# Antibody Fv variants against a molybdopterin synthase sulfur carrier subunit

The target is the molybdopterin synthase sulfur carrier subunit from Alphaproteobacteria: MKIFYFSWVREKVGISNEDFSLPQHVTNIEQLAKFLQSKGGGYSDAFADLSVIKAAVNREHVKLDCAISENDEVAFFPPVTGG

Starting Fv, numbered sequentially along each chain: VH: QVQLVQSGAEVKKPGSSVKVSCKASGGSFSDYDYGWVRQAPGQGLEWVGSVHPRYGIPNYARKFQGRVTITADKSSNIAYMELTSLRFEDTAVYYCARAQYLFLKKPKWAMEYIMDVWGQGTTVTVSS VL: QSALTQPPSASGSPGQSVTISCTGTYNDVEIEIVFSWYQQHAGKVPKLMIFEDSKRASGVPDRFSGSKSGNTASLTVSGLQAEDEADYYCSSEGDGYYGAVFGGGTKLTVL

A model of the two together, with the target as the first chain:
């Protein structure tokens, strides 16, 4: 799995992207975000409040309950605005 | 349709603070980001920061981190920018702008920040 | 590096075409830089002209066009008119922060 970080999420995490081995118990975006938060440091800061984190899977904007798999590309970014 | 009206010009001494207001009319205040851009005399545009009224999330350019506070009042549709510890080089026109943060469907990952409605600007002069 | 580089000036005669370049320093092969362009007449507020590299904002004449190749955006003004004399700023998403970064601006003179 490849994970991308944008905007202040990227600044807090400290990297723009990473290769990530998806744990078997992590099956959706919310679980992935909580797993990343548990890594501490910049990850804990970036993912402290999931209500202000948005995600995309394979370049499609998704909700936090969206299922994910090892071959997906995932991005995390701030709330989108406008139309 | 949507209009941004800013507070009037300010003359300030070094070391003081300024608070500029930006009133939005035409609805949808909470659905957009509100950014602040400054322009010193004869110079280019410089991003200062923004606030998202719905989430209350401020974002600041590194240069201004620690000196700027950007807020929004959803009940009045007003965004504010406060800049502290003013210096002579803070003399500028300060614009507020309604902004969109967009996720783009492209062959590569892409995000875009654009400012589609601008206020008239507020001149802040820092002098002794 | 998220700096955007523009030439400080450009010029052309009425009826000609002029192109203003903007180059970003993006070192990520998996993320695309996306450009917008703002026009500012002397003493006036900035105006969004082009977004998403090539899309014209509402009310912008079709003689303004945008394009991108790699990390370089181009704003082309065809059929140049006296009223096109202004400063032009490119912009993109800030690298590692929420918001925008601007190029230094290009003063377009109509001779």
């Amino acid at each position: 799995m490849k994970i991308f970080y944008f905007s202040w999420v990227r600044e807090k995490v400290g990297i723009s992207n990473e290769d990530f081995s998806l744990p078997q118990h992590v099956t959706n975006i919310e679980q992935l975000a909580k797993f990343l938060q548990s890594k501490g440091g910049g990850y804990s800061d970036a993912f402290a409040d999931l209500s202000v984190i948005k995600a995309a899977v394979n370049r499609e904007h998704v909700k936090l309950d969206c299922a994910i798999s090892e071959n997906d590309e995932v991005a995390f970014f701030p709330p989108v605005t406008g139309g | 349709q949507v209009q941004l009206v800013q507070s009037g010009a300010e003359v300030k001494k070094p070391g003081s603070s300024v608070k500029v207001s930006c009133k939005a009319s035409g609805g949808s205040f909470s659905d957009y980001d509100y950014g602040w851009v400054r322009q010193a005399p004869g110079q280019g545009l410089e991003w200062v920061g923004s606030v998202h009224p719905r989430y209350g999330i401020p974002n600041y350019a590194r240069k201004f981190q620690g000196r700027v506070t950007i807020t929004a009042d959803k009940s009045s549709n007003i965004a504010y920018m406060e800049l502290t510890s003013l210096r002579f080089e803070d003399t500028a026109v300060y614009y507020c702008a309604r902004a969109q943060y967009l996720f783009l469907k492209k062959p590569k990952w892409a995000m875009e920040y654009i400012m589609d409605v601008w206020g008239q600007g507020t001149t802040v002069t820092v002098s002794s | 590096q998220s700096a955007l580089t523009q030439p400080p000036s450009a010029s052309g005669s009425p009826g000609q075409s002029v192109t203003i370049s903007c180059t970003g320093t993006y070192n990520d092969v998996e993320i695309e830089i996306v450009f917008s362009w703002y026009q500012q007449h002397a003493g006036k507020v900035p105006k969004l002209m082009i977004f998403e590299d090539s899309k014209r904002a509402s009310g912008v004449p079709d003689r303004f066009s945008g394009s991108k190749s790699g990390n370089t955006a181009s704003l082309t003004v065809s059929g140049l008119q006296a009223e096109d004399e202004a400063d032009y700023y490119c912009s993109s998403e800030g690298d590692g922060y929420y918001g925008a970064v601007f190029g230094g601006g290009t003063k377009l003179t109509v001779l």

All structures and binding outcomes here are computed predictions, and none has been measured.

## 1. What does heavy-chain Y101→I/W109→K do?

Prediction: The variant ranks far below the starting design, which remains the running best. No reliable binding pose emerges. In the starting design, Y101 rests on target P78 and V80, while W109 lies against F4, F6, A56, R59, E73 and A75. Losing these CDR-H3 rings probably removes much of the hydrophobic fit, though their effects cannot be separated.

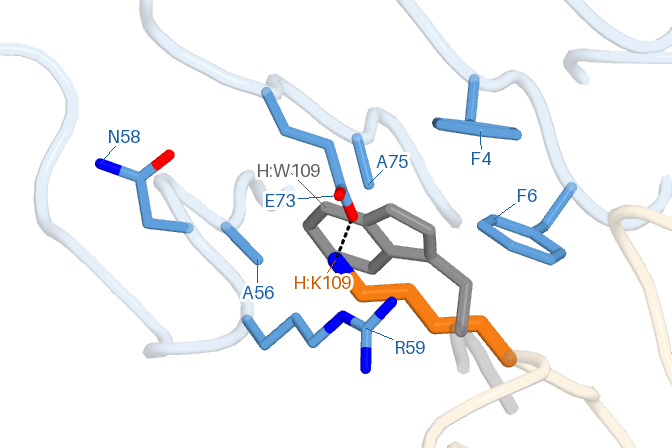
Heavy-chain W109→K near target F4, F6, R59 and E73, with the old side chain gray, the new one orange and target residues blue. The close-ups each come from a single predicted structure, whose polar contacts are dashed; some don't hold up in repeat predictions, and the text doesn't count them.

## 2. What follows from heavy-chain D33→Y with light-chain A57→P/Y97→F?

Prediction: The modelled interface improves, and all three edits enter the running best. In CDR-H1, D33 only grazes target T81, whereas Y33 packs against it and hydrogen-bonds to the P79 backbone. Light-chain position 57 stays clear of the target, and 97 stays peripheral. The tyrosine's longer reach is the likeliest explanation, but it is not tested alone.

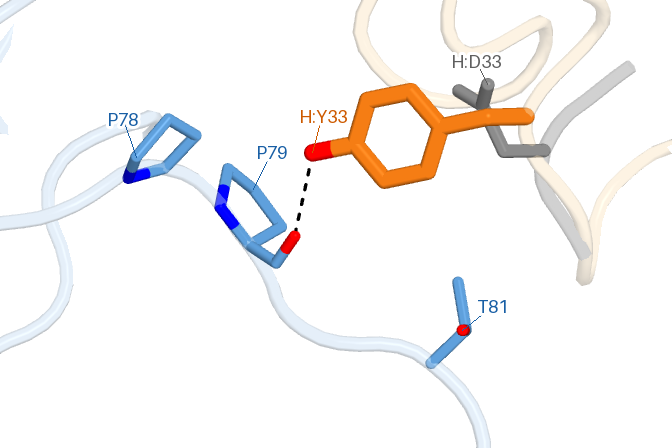
Heavy-chain D33→Y beside target P78, P79 and T81.

## 3. How does heavy-chain L102→Q/F103→Q/K108→W fare?

Prediction: Predicted affinity falls, so variant 2 stays ahead. F103 covers target A56, R59, H61 and F77. Glutamine hydrogen-bonds to H61 and the R59 backbone but leaves A56 and F77, perhaps a poor trade on a partly nonpolar patch. Positions 102 and 108 only brush the target before and after, yet may share the cost.

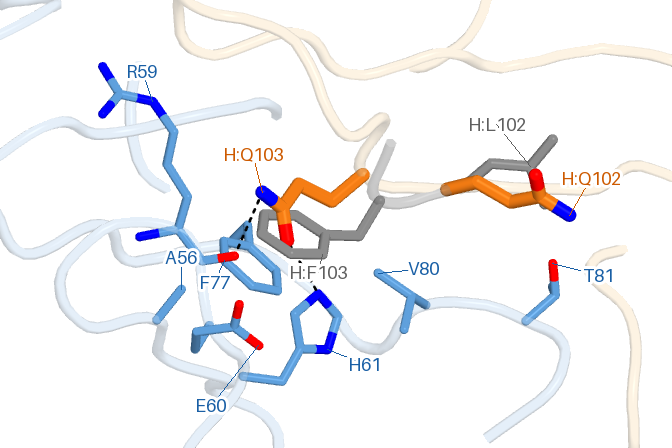
Heavy-chain F103→Q/L102→Q with target A56, R59, H61, F77, V80 and T81.

## 4. Does heavy-chain Y32→H matter?

Prediction: The ranking is essentially unchanged, and the edit is not kept. Either ring at this CDR-H1 position merely skims target T81, so there seems little to gain or lose.

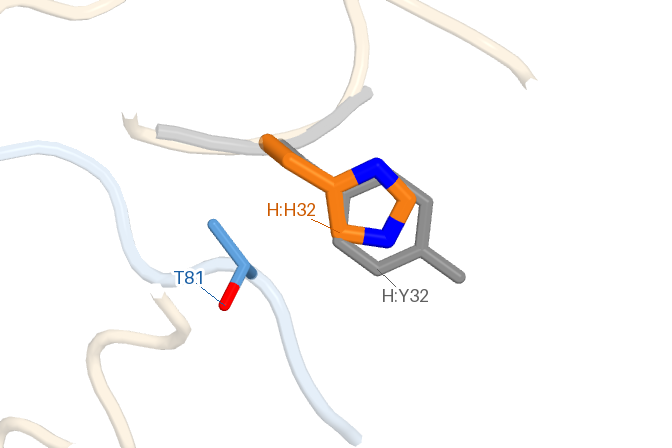
Heavy-chain Y32→H next to target T81.

## 5. What about heavy-chain D31→N/P107→Y?

Prediction: The modelled interface holds steady, as does the running best. Position 31 remains at the fringe of target T81. Position 107 hydrogen-bonds to target R59 through its own backbone, which tyrosine does as readily as proline.

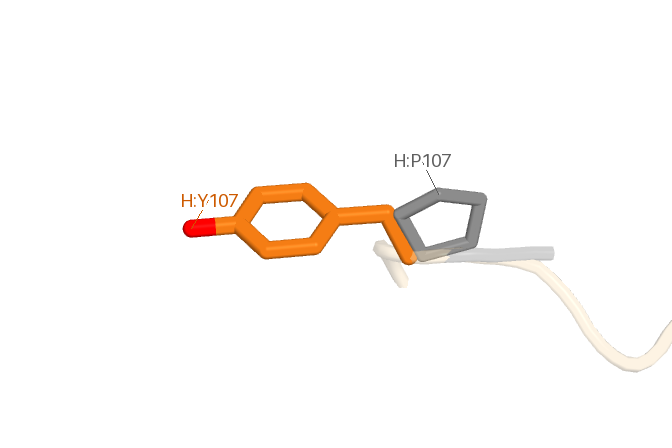
Heavy-chain P107→Y, with no target residue near enough to be drawn.

## 6. What is the effect of light-chain F97→D?

Prediction: The variant ranks about level with the running best and is set aside. This CDR-L3 phenylalanine only grazes target E11, and aspartate makes no lasting contact. The ring appears dispensable here, suggesting that it contributes little to variant 2's gain.

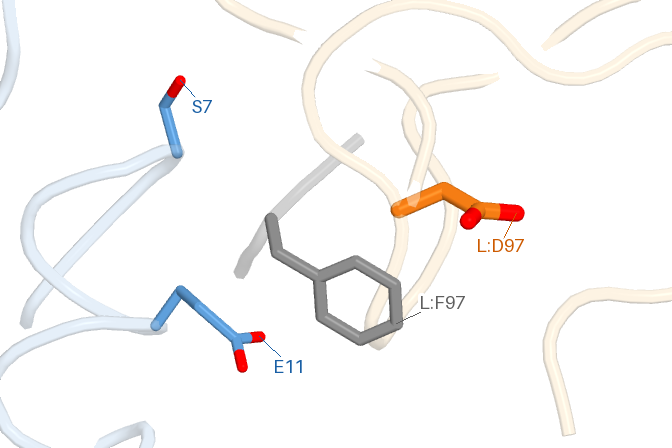
Light-chain F97→D near target S7 and E11.

## 7. What comes of heavy-chain P107→D/W109→M with light-chain I31→Y?

Prediction: The modelled interface deteriorates, and the edits are dropped. M109 keeps much of the tryptophan's packing but loses target A56 and the hydrogen bond to E73. D107 preserves the backbone bond to R59. Light-chain Y31 retains target F4 and F6, reaches R10 and S16, and bonds to the Y5 and S16 backbones. These additions may not make up for replacing a broad, rigid ring with a flexible chain.

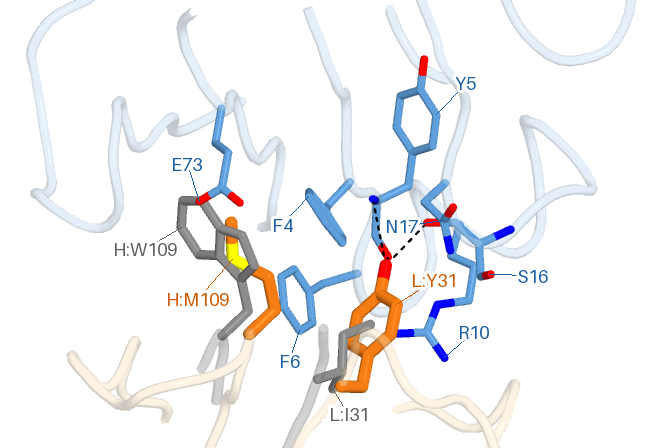
Heavy-chain W109→M and light-chain I31→Y with target F4, Y5, F6, R10, S16 and E73.

## 8. Where does heavy-chain Y33→D/M111→A with light-chain F97→Y land?

Prediction: It ranks far lower, leaving variant 2 in place. Returning to D33 forfeits the contacts with target P79 and T81. In CDR-H3, M111 spans target F6 and F77, but the short alanine reaches only F6. Light-chain Y97 settles against target E11. The heavy-chain losses plausibly account for the drop, in unknown shares.

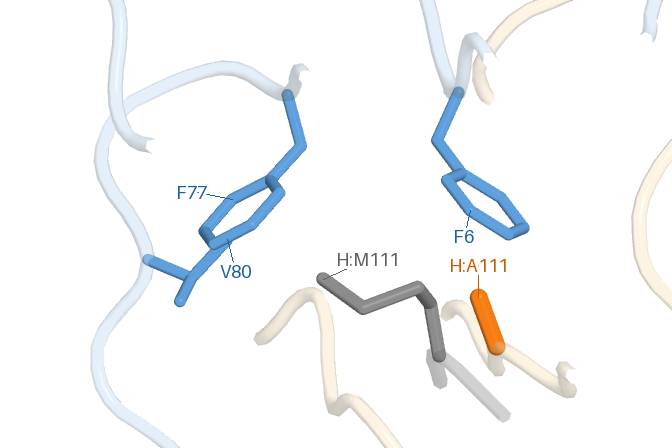
Heavy-chain M111→A beside target F6, F77 and V80.

## 9. What does heavy-chain A99→S with light-chain D28→E change?

Prediction: Predicted affinity rises, and both edits join the running best. In CDR-L1, D28 hydrogen-bonds to target N17, while E28 forms a salt bridge with R10 and a hydrogen bond with S16. The extra methylene probably brings the acid within reach of the arginine. Heavy-chain position 99 only brushes target T81 either way, although a contribution from serine cannot be excluded.

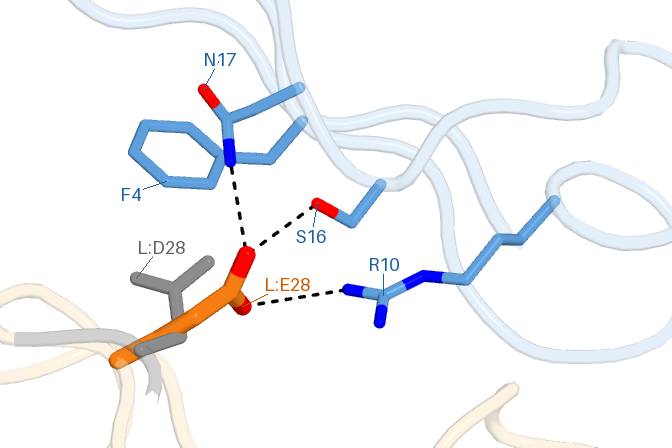
Light-chain D28→E with target F4, R10, S16 and N17.

## 10. How does heavy-chain L102→Y compare?

Prediction: This variant ranks lower, so leucine stays. L102 grazes target T81, and tyrosine adds only a glancing touch on V80. Neighbouring heavy-chain Y101 loses contact with target S7, which may reflect a shift in the loop, but the contacts do not clearly explain the decline.

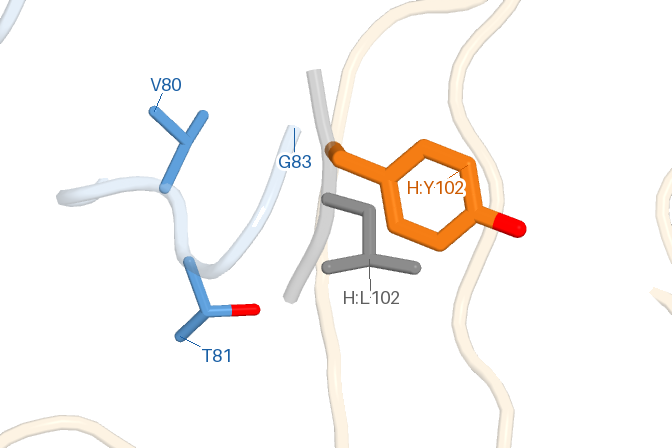
Heavy-chain L102→Y near target V80, T81 and G83.

## 11. What happens with heavy-chain Y33→F/P58→Y/L102→T?

Prediction: Predicted affinity falls sharply, and variant 9 remains the running best. Without the hydroxyl, F33 cannot bond to the target P79 backbone and only skims P79 and T81. Position 58 stays off the target, and T102 loses leucine's faint contact. The salt bridge from heavy-chain R62 to target E11 also disappears. The missing hydroxyl is a plausible cause, but the other edits could alter loop shape.

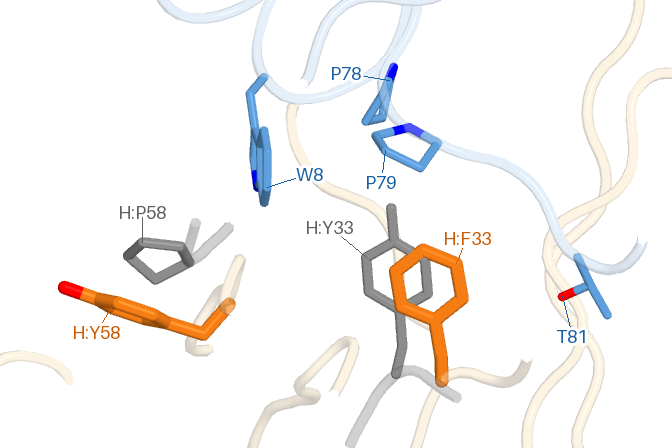
Heavy-chain Y33→F/P58→Y with target W8, P78, P79 and T81.

## 12. Does light-chain Y98→F make a difference?

Prediction: The ranking hardly moves, and the edit is not adopted. Y98 only grazes target E11, whereas F98 packs against S7, W8 and P78 and makes a backbone hydrogen bond to S7. Meanwhile, heavy-chain I57 and N59 lose target W8, and N59 loses its bond to S7. The gains and losses may cancel.

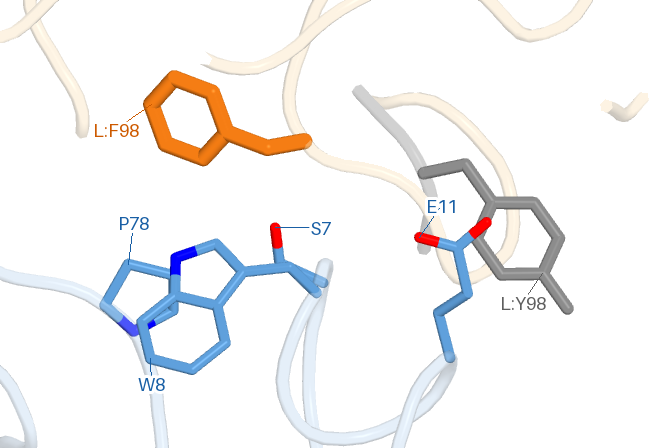
Light-chain Y98→F beside target S7, W8, E11 and P78.

## 13. What results from heavy-chain F103→L?

Prediction: Predicted affinity stays about the same, and the running best keeps F103. Leucine holds on to target H61 but gives up A56, R59 and F77. The contacts do not explain why this costs so little, but a ring seems not to be strictly required.

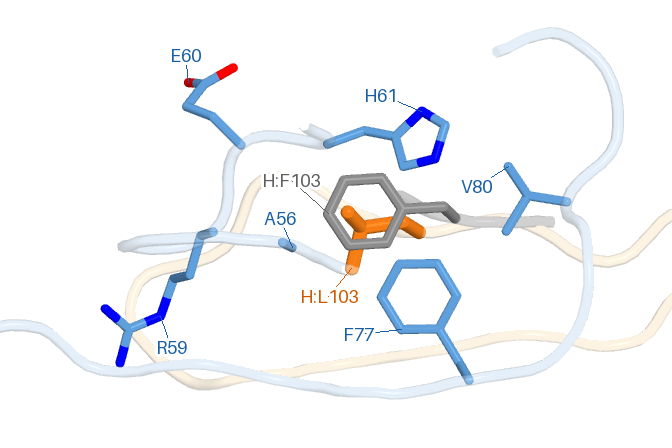
Heavy-chain F103→L with target A56, R59, H61 and F77.

## 14. How does the interface respond to heavy-chain Y101→F?

Prediction: The modelled interface improves, making this variant the running best. Both residues rest on target P78 and hydrogen-bond to T81 through their backbone. Phenylalanine trades contact with S7 for V80, while light-chain Y98 gains packing on target S7 and W8. A ring without a hydroxyl probably suits the nonpolar proline and valine better. The gain comes despite heavy-chain W109 losing its hydrogen bond to target E73.

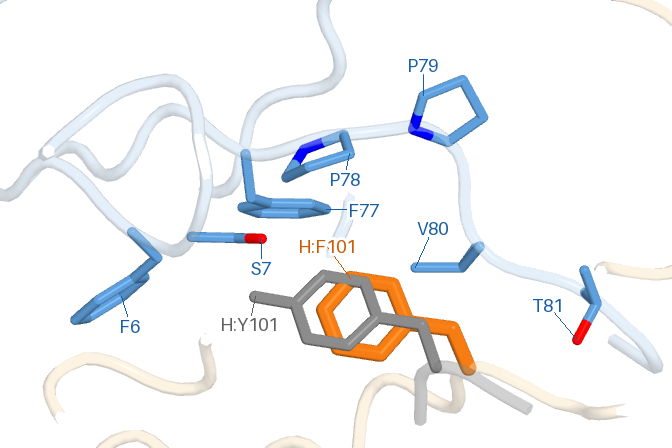
Heavy-chain Y101→F among target S7, P78, V80 and T81.

## 15. And heavy-chain F103→I?

Prediction: The variant ranks far lower and is discarded. F103 now lies against target A56, R59, E60, H61 and F77, whereas isoleucine touches F77 and V80. Leucine also sheds contacts without such a penalty, albeit in the earlier design, but it keeps H61. Isoleucine's branching next to the backbone may steer it away from that histidine or strain the loop.

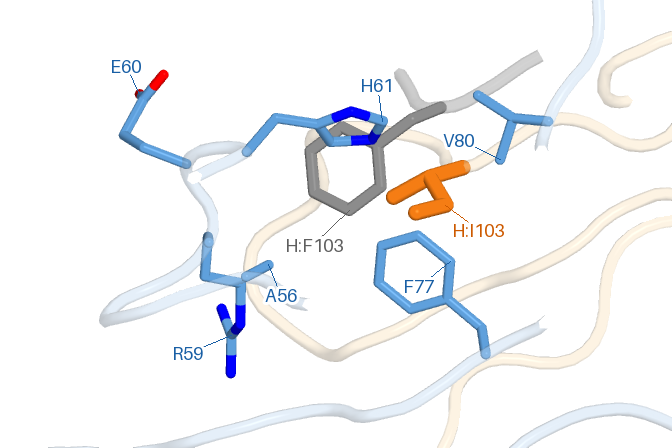
Heavy-chain F103→I with target A56, R59, E60, H61, F77 and V80.

## 16. What does heavy-chain W109→D with light-chain E30→T/Y98→M bring?

Prediction: The modelled interface deteriorates badly, so variant 14 stands. D109 forms a salt bridge with target R59 but keeps only F6 from the tryptophan's nonpolar patch and puts a negative charge near E73. Light-chain T30 touches target N17, giving up glutamate's packing on F4 and salt bridges to K2 and R59. M98 contacts target P78 instead of S7, W8 and E11. Lost packing and lost charge pairs probably both contribute.

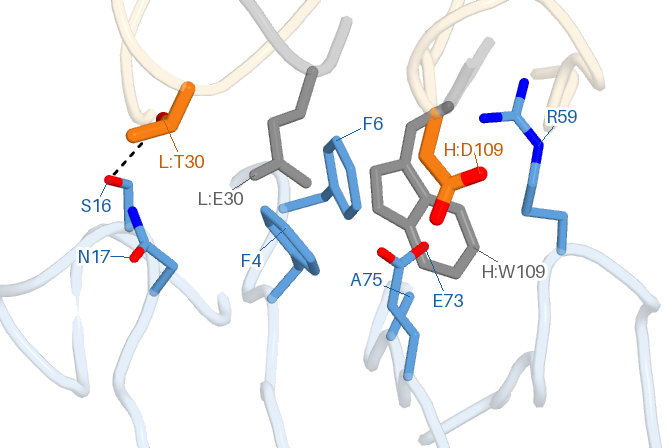
Heavy-chain W109→D and light-chain E30→T with target F4, F6, N17, R59 and E73.

## 17. How does heavy-chain F103→M/W109→Q rank?

Prediction: It ranks far lower, and neither edit is kept. No dependable pose is found, so the new contacts are unknown. The original rings together cover the target from F4 and F6 across to H61 and F77. Flexible replacements, one of them polar, probably cannot hold that surface.

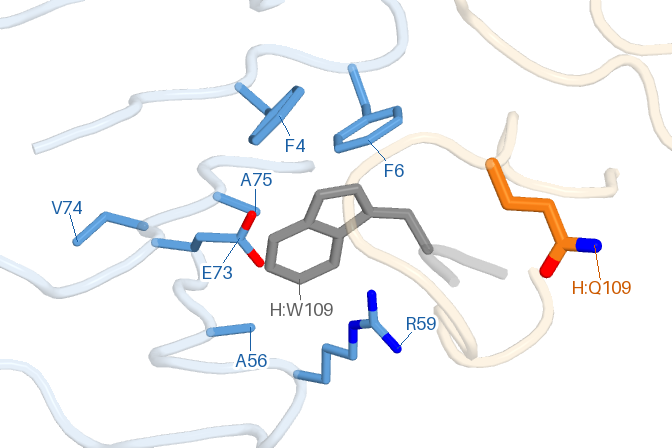
Heavy-chain W109→Q near target F4, F6, A56, R59, E73 and A75.

## Which design ranks highest overall?

Variant 14 does, ranking far above the start with a confidently predicted interface. It carries heavy-chain D33→Y/A99→S/Y101→F and light-chain D28→E/A57→P/Y97→F.

Final sequence: VH: QVQLVQSGAEVKKPGSSVKVSCKASGGSFSDYYYGWVRQAPGQGLEWVGSVHPRYGIPNYARKFQGRVTITADKSSNIAYMELTSLRFEDTAVYYCARSQFLFLKKPKWAMEYIMDVWGQGTTVTVSS VL: QSALTQPPSASGSPGQSVTISCTGTYNEVEIEIVFSWYQQHAGKVPKLMIFEDSKRPSGVPDRFSGSKSGNTASLTVSGLQAEDEADYYCSSEGDGFYGAVFGGGTKLTVL

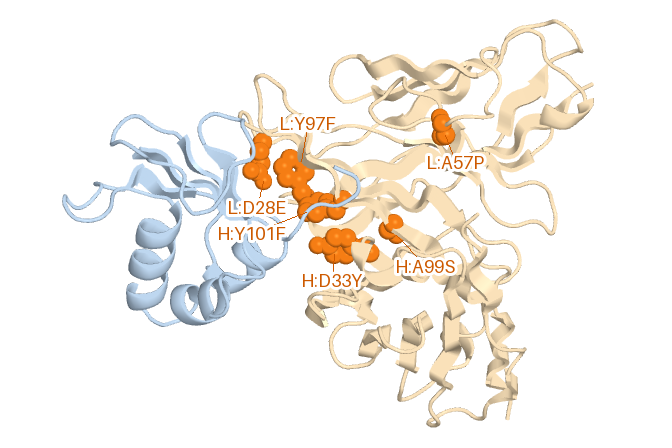
The final complex, with the target pale blue, the binder pale orange and side chains that differ from the start as orange spheres.

## What does this target want from a binder?

The predictions favor large hydrophobic side chains in CDR-H3. Heavy-chain W109 covers the target strands around F4, F6 and A75, and every variant replacing it ranks lower, though always with other edits present. M111 lies against target F77. Position 103 does well with phenylalanine, or leucine in the design tested, both touching target H61.

Along target P78 to T81, they favor heavy-chain F101 for nonpolar packing and Y33, whose hydroxyl reaches the P79 backbone. Around the edge, the best design pairs opposite charges: light-chain E28 with target R10, light-chain E30 with K2 and R59, heavy-chain R62 with E11, and heavy-chain K105 with E60.

The predictions weigh against heavy-chain F103→I and L102→Y, each tested alone, and less directly against smaller or charged residues at 109, shortening M111 and removing the Y33 hydroxyl. Heavy-chain positions 31, 32 and 107 and light-chain 97 and 98 tolerate change but show no gain from it in the variants that rank level.